# A nanobody against a TfoX C-terminal domain-containing protein

A cysteine, one residue from the end of the chain, is the most distinctive feature of this site on a TfoX C-terminal domain-containing protein. It shares a largely helical surface with phenylalanines, leucines and many charged residues.

Target sequence: MSQLTNLPNIGKILEKQLNTVGIKTIEDLKEIGSKEAWLKIREIDDSACYNRLCGLEGAIQNIRWFDLSDKDKKDLKDFYQFCK

Starting nanobody: QVQLVESGGGLVQPRGSLRLSCAASGFTDNKYMTSWYRQAPGKEREMVSTIFSFSHYVNYSDSVKGRFTISRDNAKNTVYLHMNSLKPEDTAVYYCNANRYNGNPWGQGTQVTVSS

Predicted structure:
Amino acid sequence: MSQLTNLPNIGKILEKQLNTVGIKTIEDLKEIGSKEAWLKIREIDDSACYNRLCGLEGAIQNIRWFDLSDKDKKDLKDFYQFCK
Amino acid sequence: QVQLVESGGGLVQPRGSLRLSCAASGFTDNKYMTSWYRQAPGKEREMVSTIFSFSHYVNYSDSVKGRFTISRDNAKNTVYLHMNSLKPEDTAVYYCNANRYNGNPWGQGTQVTVSS
């Protein structure tokens, strides 16, 4: 059993939300990607913010969200604004 | 390797219609979302529409909402953008991209020109 809380940026609350939408392992998260995972979470939590989107991408890259490259942060911000 | 190829662009009169196609190859399933982007000369590339892999959800930018429709044909691994009520402001190169964590490089796109 993979535990998502072993990844950076993912605490118990976010792990529970990910599990609720069918994302249970890092492999699941990598396959769906940060953007679509965030959208699934927003379907059950409409307060999902840009920082949570960055947290999911950082988890996939195995880094803290504030260490994401400027290019990646801009890409995620553009997506967030489009879907907000 | 994964490739998305855009087609269906052309020259059209105002209020005309076009259907763009985004054909996918190299994917082993349909568990990816697809976004259409466009870039007019001198402007930044902007997201136009997105179709999601896990639900019936689609989204549109305000500038195209009500005029454009995105759909997916899983049997053909193809996403379509039906563009209706076209305006000169819709003139741009249109690109599709599959949003996974290691997204694809941008292709050459397909030119849509709406004459004034």
């Amino acid at each position: 059993m993979s535990q998502l809380t072993n990844l950076p940026n993912i605490g118990k609350i976010l792990e529970k939300q990910l599990n609720t939408v069918g994302i249970k392992t890092i492999e699941d998260l990598k396959e769906i990607g940060s953007k679509e995972a965030w959208l699934k979470i927003r379907e059950i939590d409409d307060s999902a913010c840009y920082n949570r989107l960055c947290g999911l991408e950082g988890a996939i890259q195995n880094i803290r969200w504030f260490d994401l490259s400027d290019k990646d942060k801009k890409d995620l911000k553009d997506f967030y604004q489009f879907c907000k | 390797q994964v490739q998305l190829v855009e087609s269906g662009g052309g020259l059209v009169q105002p209020r005309g219609s076009l259907r763009l196609s985004c054909a996918a190859s190299g994917f082993t399933d349909n568990k990816y979302m697809t976004s259409w982007y466009r870039q007019a000369p001198g402007k930044e590339r902007e997201m136009v529409s997105t179709i999601f892999s896990f639900s019936h959800y689609v989204n549109y930018s305000d500038s195209v909402k009500g005029r454009f429709t995105i759909s997916r044909d899983n049997a053909k691994n193809t996403v379509y953008l039906h563009m209706n009520s076209l305006k000169p402001e819709d003139t741009a190169v249109y690109y599709c991209n599959a949003n996974r964590y290691n997204g694809n490089p941008w292709g050459q796109g397909t030119q849509v020109t709406v004459s004034s």

All structures and binding effects described here were predicted by a model, and none is an experimental finding. Residues are numbered sequentially along each chain, without an antibody numbering scheme. Each variant was built on the running best, initially the starting nanobody, which had no reliable pose on the target.

## The three CDR loops

The first variant changed aspartate 29 to glutamate in CDR1 and phenylalanine 54 to leucine in CDR2. Neither original residue had contacts that could be assigned. The predicted effect on binding, judged against the running best, was neutral. The pair preserved a negative charge and a hydrophobic side chain, and the pose stayed unresolved.

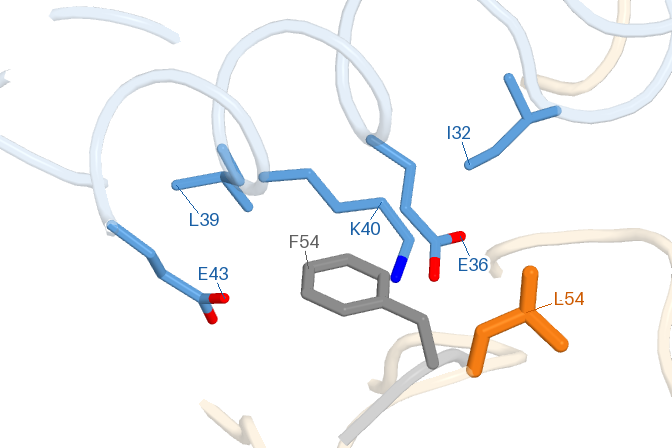
Phenylalanine 54 to leucine near target Ile32, Glu36 and Lys40, with the old side chain gray, the new one orange and target residues blue. Only one of the repeated predictions is pictured each time, with dashes for its possible hydrogen bonds; the description keeps to bonds found in a majority of the models.

In CDR3, tyrosine 101 to phenylalanine removed a hydroxyl from a residue with no known partner. For this variant, expected binding was on par with the running best's. Phe101 lay against target Lys30 and Glu31, but these contacts brought no evident advantage.

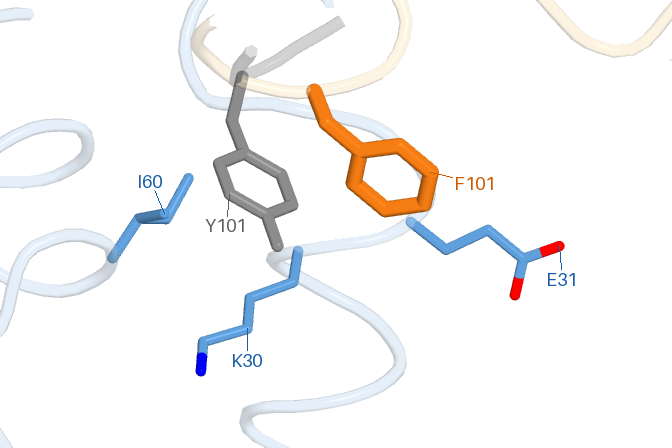
Tyrosine 101 to phenylalanine, with target Lys30, Glu31 and Ile60.

Tyrosine 57 to phenylalanine made the same change in CDR2, again without established contacts. Compared with the running best, it was predicted to preserve affinity. The pose remained uncertain, so little could be learned about the hydroxyl.

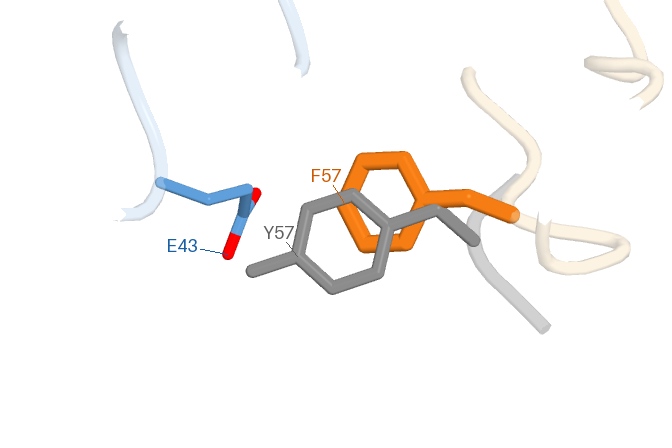
Tyrosine 57 to phenylalanine, with target Glu43.

Serine 53 to lysine put a long, positive side chain at another unplaced CDR2 position. Its effect on modelled binding was neutral. Although the site offered several acidic residues, the added charge did not settle the nanobody on it.

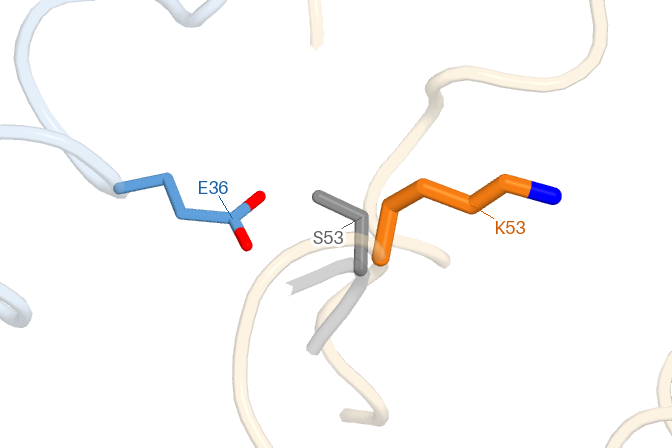
Serine 53 to lysine, with target Glu36.

Phenylalanine 54 to tyrosine added a hydroxyl to a ring that still had no defined contacts. Binding was expected to match the running best's. Tyr54 packed against target Ile32, Glu36 and Lys40 and made a backbone hydrogen bond with Glu36, though the contacts did not explain why no gain followed.

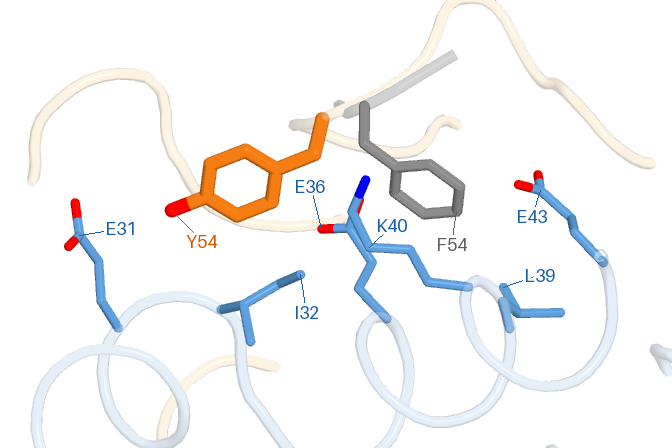
Phenylalanine 54 to tyrosine, with target Glu31, Ile32, Glu36 and Lys40.

Phenylalanine 54 to asparagine exchanged the same ring for a small amide. This too was predicted to leave affinity about where it was. No dependable pose emerged, and the starting nanobody remained the running best.

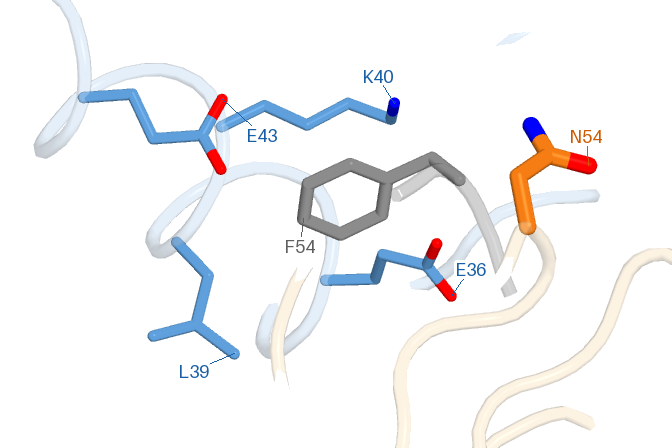
Phenylalanine 54 to asparagine, with target Glu36, Leu39, Lys40 and Glu43.

## CDR2 and the helix around target Glu36

Phenylalanine 52 to alanine cut another unplaced CDR2 ring back to a methyl group. The predicted effect on binding was an improvement, and this variant became the running best. The nanobody now had a defined pose, with Ala52 only grazing target Glu36. The ring had probably kept the loop from settling against the helix.

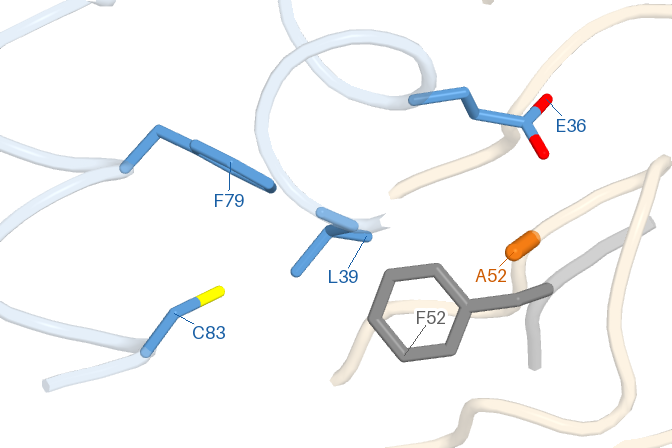
Phenylalanine 52 to alanine, with target Glu36, Leu39, Phe79 and Cys83.

Next came phenylalanine 54 to arginine. In the new pose, Phe54 packed against target Ile32, Glu36 and Lys40 and had a backbone hydrogen bond with Glu36. Expected binding was level with the running best's. Arg54 kept most of those contacts and added a backbone hydrogen bond with Lys40, while binder Met33 lost one with Glu36 and binder Tyr101 left target Ile60. Arginine's long side chain may have stood in for the ring.

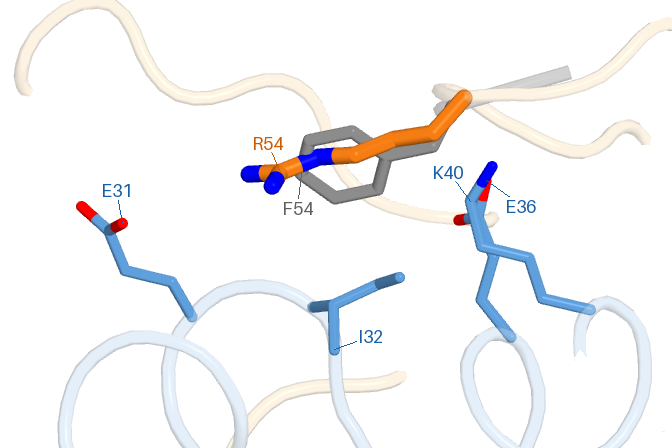
Phenylalanine 54 to arginine, with target Glu31, Ile32, Glu36 and Lys40.

Alanine 52 to isoleucine placed a branched side chain where the methyl had just reached target Glu36. It was predicted to reduce affinity sharply. The nanobody no longer had a reliable pose, suggesting that there was too little room for bulk so near the backbone.

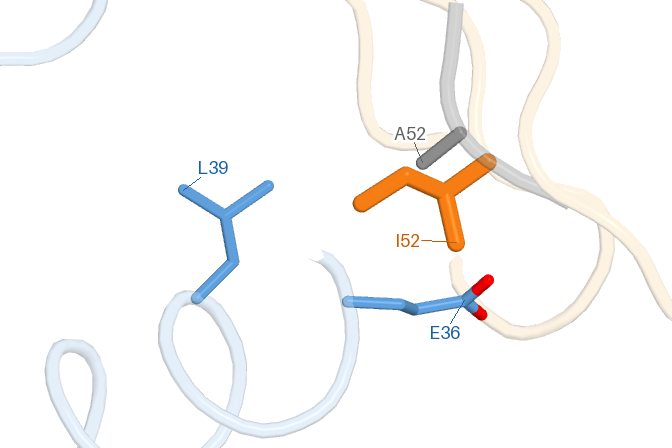
Alanine 52 to isoleucine, with target Glu36 and Leu39.

Tyrosine 57 to lysine replaced a ring that rested on target Leu39 and Cys83. The effect on computed binding was a reduction. Lys57 found no lasting partner, and binder Asn59 lost its hydrogen bond to the backbone of target Phe82. A flexible, charged side chain was probably a poor cover for this nonpolar patch.

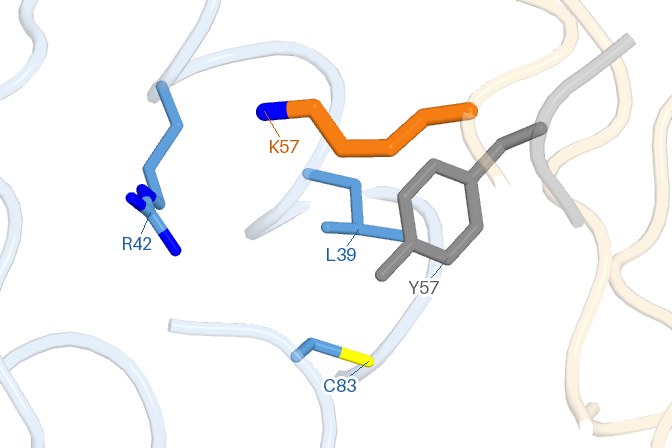
Tyrosine 57 to lysine, with target Leu39, Arg42 and Cys83.

## CDR1 and CDR3

One variant combined methionine 33 to lysine in CDR1 with asparagine 99 to serine in CDR3. Met33 had packed against target Glu36, Leu39 and Phe79, with a backbone hydrogen bond to Glu36, while Asn99 had leaned on target Lys35. Expected binding was far weaker than the running best's, and the pose became uncertain. Burying a charge beside Leu39 and Phe79 could have been costly, as could shortening residue 99, but the two effects could not be separated.

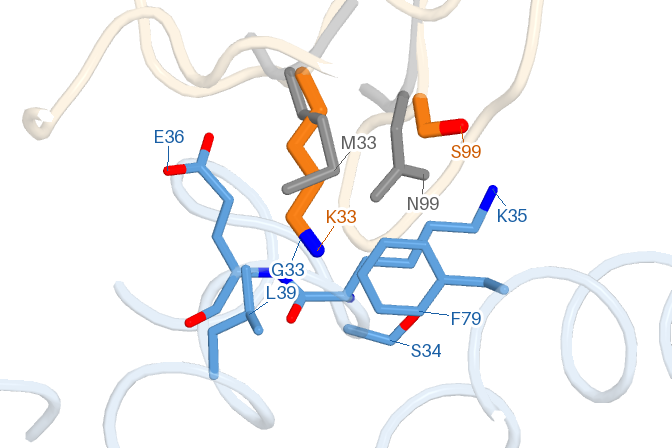
Methionine 33 to lysine and asparagine 99 to serine, laid onto the earlier pose, with target Lys35, Glu36, Leu39 and Phe79.

Tyrosine 101 to leucine removed a ring that touched target Lys30, Ile60 and Gln61 and hydrogen-bonded to the Ile60 backbone. It was predicted to enhance affinity and was carried forward. Leu101 packed against a different group of target residues: Glu57, Asp72, Asp75 and Leu76. Binder Asn99 gained hydrogen bonds with target Lys35, and binder Asp29 no longer sat close to the like-charged target Glu31. The compact leucine apparently reached a niche beside Leu76 that neither aromatic residue had used.

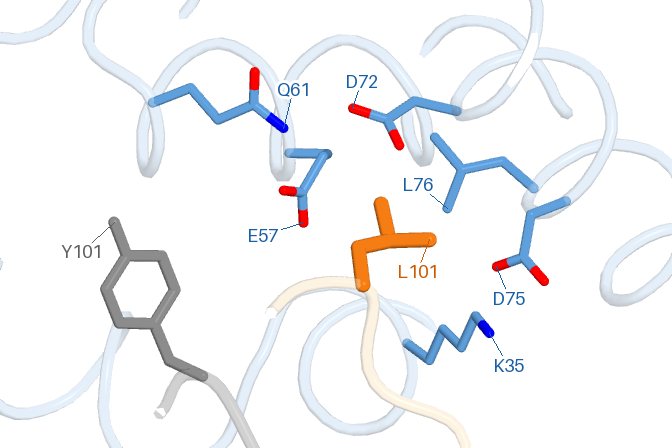
Tyrosine 101 to leucine, with the old binder laid onto the new pose and target Glu57, Asp72, Asp75 and Leu76 shown.

## Loops facing target Ile32 and Glu36

Alanine 52 to methionine introduced a long, unbranched side chain where alanine made only slight contact with target Glu36. The predicted effect on binding was a reduction. Met52 packed against Glu36 and Leu39, and binder Tyr57 gained a hydrogen bond to target Arg42. However, Tyr57 left Cys83, and binder Phe54 lost its backbone hydrogen bond with Glu36. Even flexible bulk seemed to push the neighbouring residues out of place.

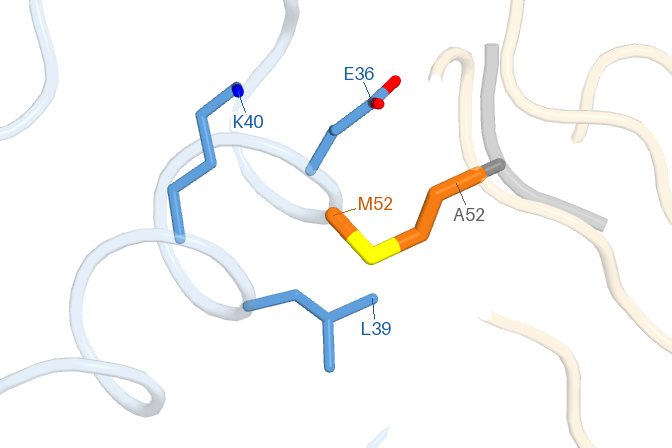
Alanine 52 to methionine, with target Glu36, Leu39 and Lys40.

Serine 53 to aspartate altered a residue that held target Glu36 through both side-chain and backbone hydrogen bonds. Binding was expected to be on par with the running best's. Asp53 scarcely met Glu36, as might be expected of two acids, and binder Thr50 left target Phe82. New contacts may have compensated: binder Ser55 made a backbone hydrogen bond with Glu36, Ala52 packed against it, and Phe54 reached target Ile23.

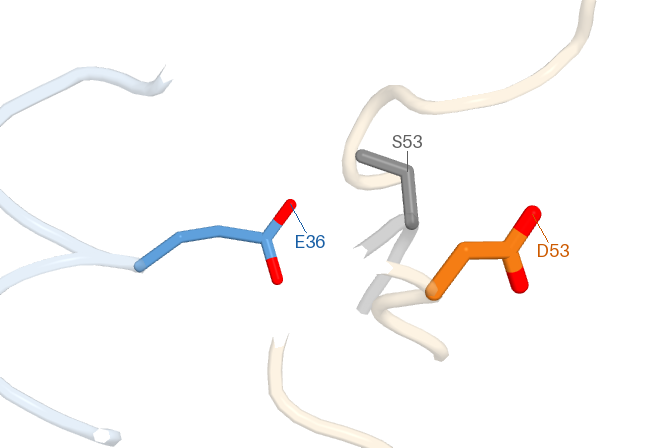
Serine 53 to aspartate, with target Glu36.

Lysine 31 to isoleucine changed a CDR1 residue with no persistent target contact. Compared with the running best, it was predicted to lower affinity. Ile31 also lacked a partner, but the pose shifted. Binder Tyr32 met target Ile32 and Gly33, and binder Met47 met target Asp78. Meanwhile, binder Met33 and Ser53 lost contacts with Glu36, and Phe54 left Ile32. The lysine may have mattered indirectly, through its charge or the loop's shape.

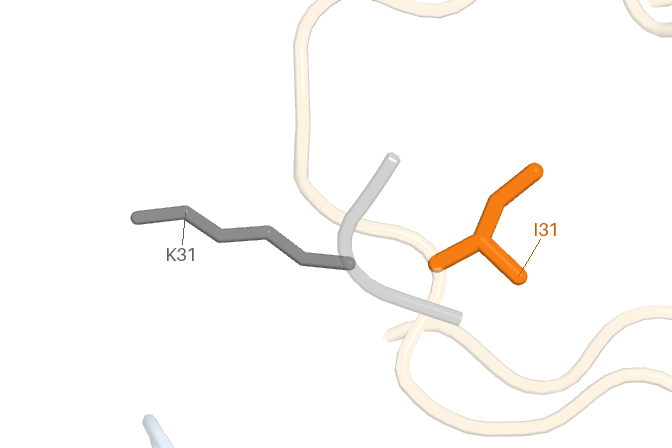
Lysine 31 to isoleucine, with the old binder laid onto the new pose and no target residue near enough to draw.

## Contacts from target Glu31 to Phe82

Phenylalanine 54 to tyrosine was then paired with asparagine 59 to glycine. Phe54 had packed against target Ile32 and Glu36, with backbone hydrogen bonds to Glu36 and Lys40. Asn59 had rested on target Phe82 and hydrogen-bonded to its backbone. The effect on modelled binding was an improvement, making this the running best.

Tyr54 kept the ring's contacts and added a hydrogen bond to target Glu31, while Gly59 merely brushed Phe82. Binder His56 gained a backbone hydrogen bond with target Glu43, and Asn99 lost its backbone bond with Lys35. This variant alone could not show which mutation had helped.

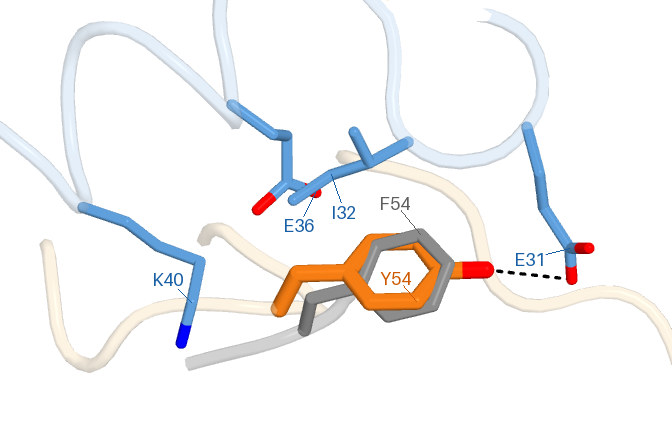
Phenylalanine 54 to tyrosine, with target Glu31, Ile32, Glu36 and Lys40.

Tyrosine 54 to phenylalanine removed the hydroxyl that bonded to target Glu31, leaving Gly59 in place. Expected binding was weaker than the running best's. Phe54 still packed well, against target Ile23, Ile32, Glu36 and Lys40, and binder Ala52 and Ser55 gained contacts with Glu36. But the Glu31 bond was gone, along with backbone bonds to Lys40 and Glu43. The hydroxyl therefore appeared to help in this setting, although it had made no difference in the start, where Phe52 may have masked its value.

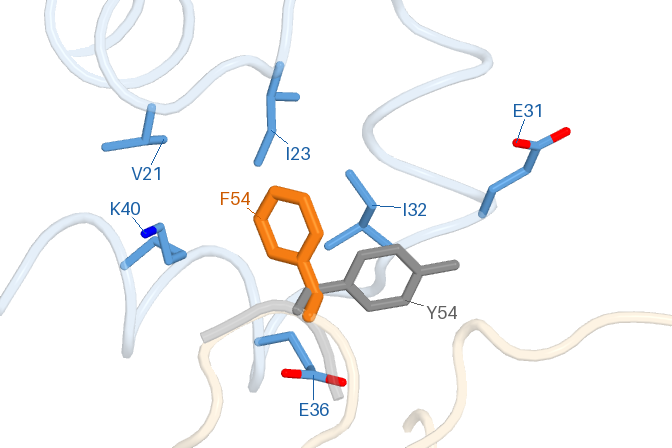
Tyrosine 54 to phenylalanine, with target Ile23, Glu31, Ile32, Glu36 and Lys40.

Tyrosine 54 to asparagine kept a polar group but dropped the ring that lay on target Ile32 and Glu36. It was predicted to reduce affinity. Asn54 only skimmed Glu36 and Lys40. Binder Lys31 formed a salt bridge with target Glu31, but binder Asp29 also came close to that acid. Asparagine was probably too short to cover Ile32 or reach Glu31.

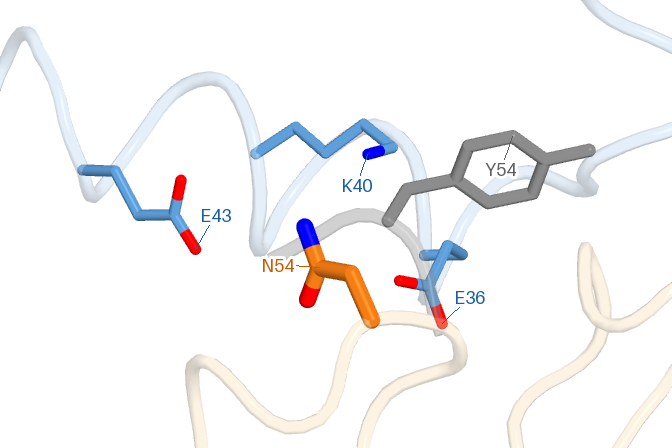
Tyrosine 54 to asparagine, with the old binder laid onto the new pose and target Glu36, Lys40 and Glu43 shown.

Asparagine 99 to isoleucine replaced a CDR3 amide that packed against target Lys35 and hydrogen-bonded to it. The predicted effect on binding was a reduction. Ile99 touched both Lys35 and Phe79 but offered no hydrogen bond. The extra nonpolar contact apparently did not make up for the lysine's lost polar partner.

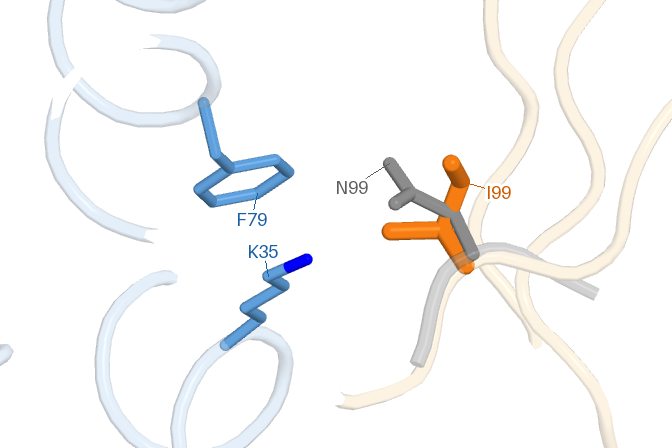
Asparagine 99 to isoleucine, with target Lys35 and Phe79.

## The whole interface

The best design carried four mutations: phenylalanine 52 to alanine, phenylalanine 54 to tyrosine, asparagine 59 to glycine and tyrosine 101 to leucine. It had a confidently modelled interface and was predicted to bind far better than the start.

Final nanobody: QVQLVESGGGLVQPRGSLRLSCAASGFTDNKYMTSWYRQAPGKEREMVSTIASYSHYVGYSDSVKGRFTISRDNAKNTVYLHMNSLKPEDTAVYYCNANRLNGNPWGQGTQVTVSS

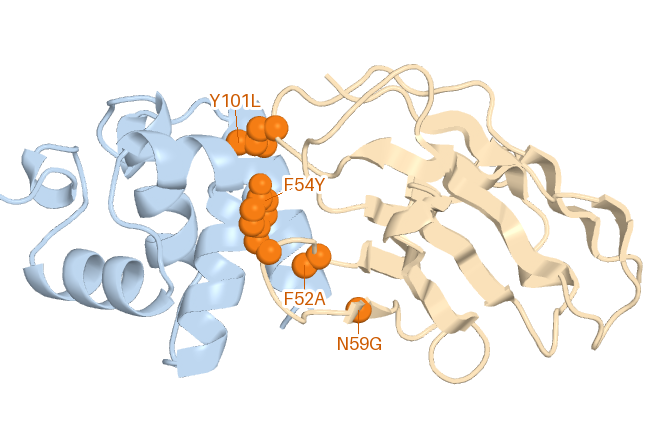
The whole final complex, with the target pale blue, the binder pale orange and side chains that differ from the start as orange spheres.

The predictions favored a CDR2 lying close along the target helix, with backbone hydrogen bonds to Glu36, Lys40 and Glu43. That fit called for a small residue at binder position 52 and, at 54, a tyrosine that covered target Ile32 while bonding to Glu31. Position 53 was more forgiving, accepting aspartate in place of serine.

On the nonpolar patch, the favored design placed Tyr57 on target Leu39 and Cys83, Met33 on Phe79, and Met47 and Thr50 on Phe82. Gly59 was compatible with this arrangement, but no benefit of its own was established. In CDR3, the predictions favored a hydrogen-bonding side chain at 99 for target Lys35 and a compact hydrophobic one at 101 beside Leu76. Binder Arg100, never varied, bonded to the backbone of target Lys30 and Glu31.

The changes to avoid, by these predictions, were bulk at binder position 52, a short side chain at 54, lysine at 57, isoleucine at 31 or 99, and the pairing of Lys33 with Ser99.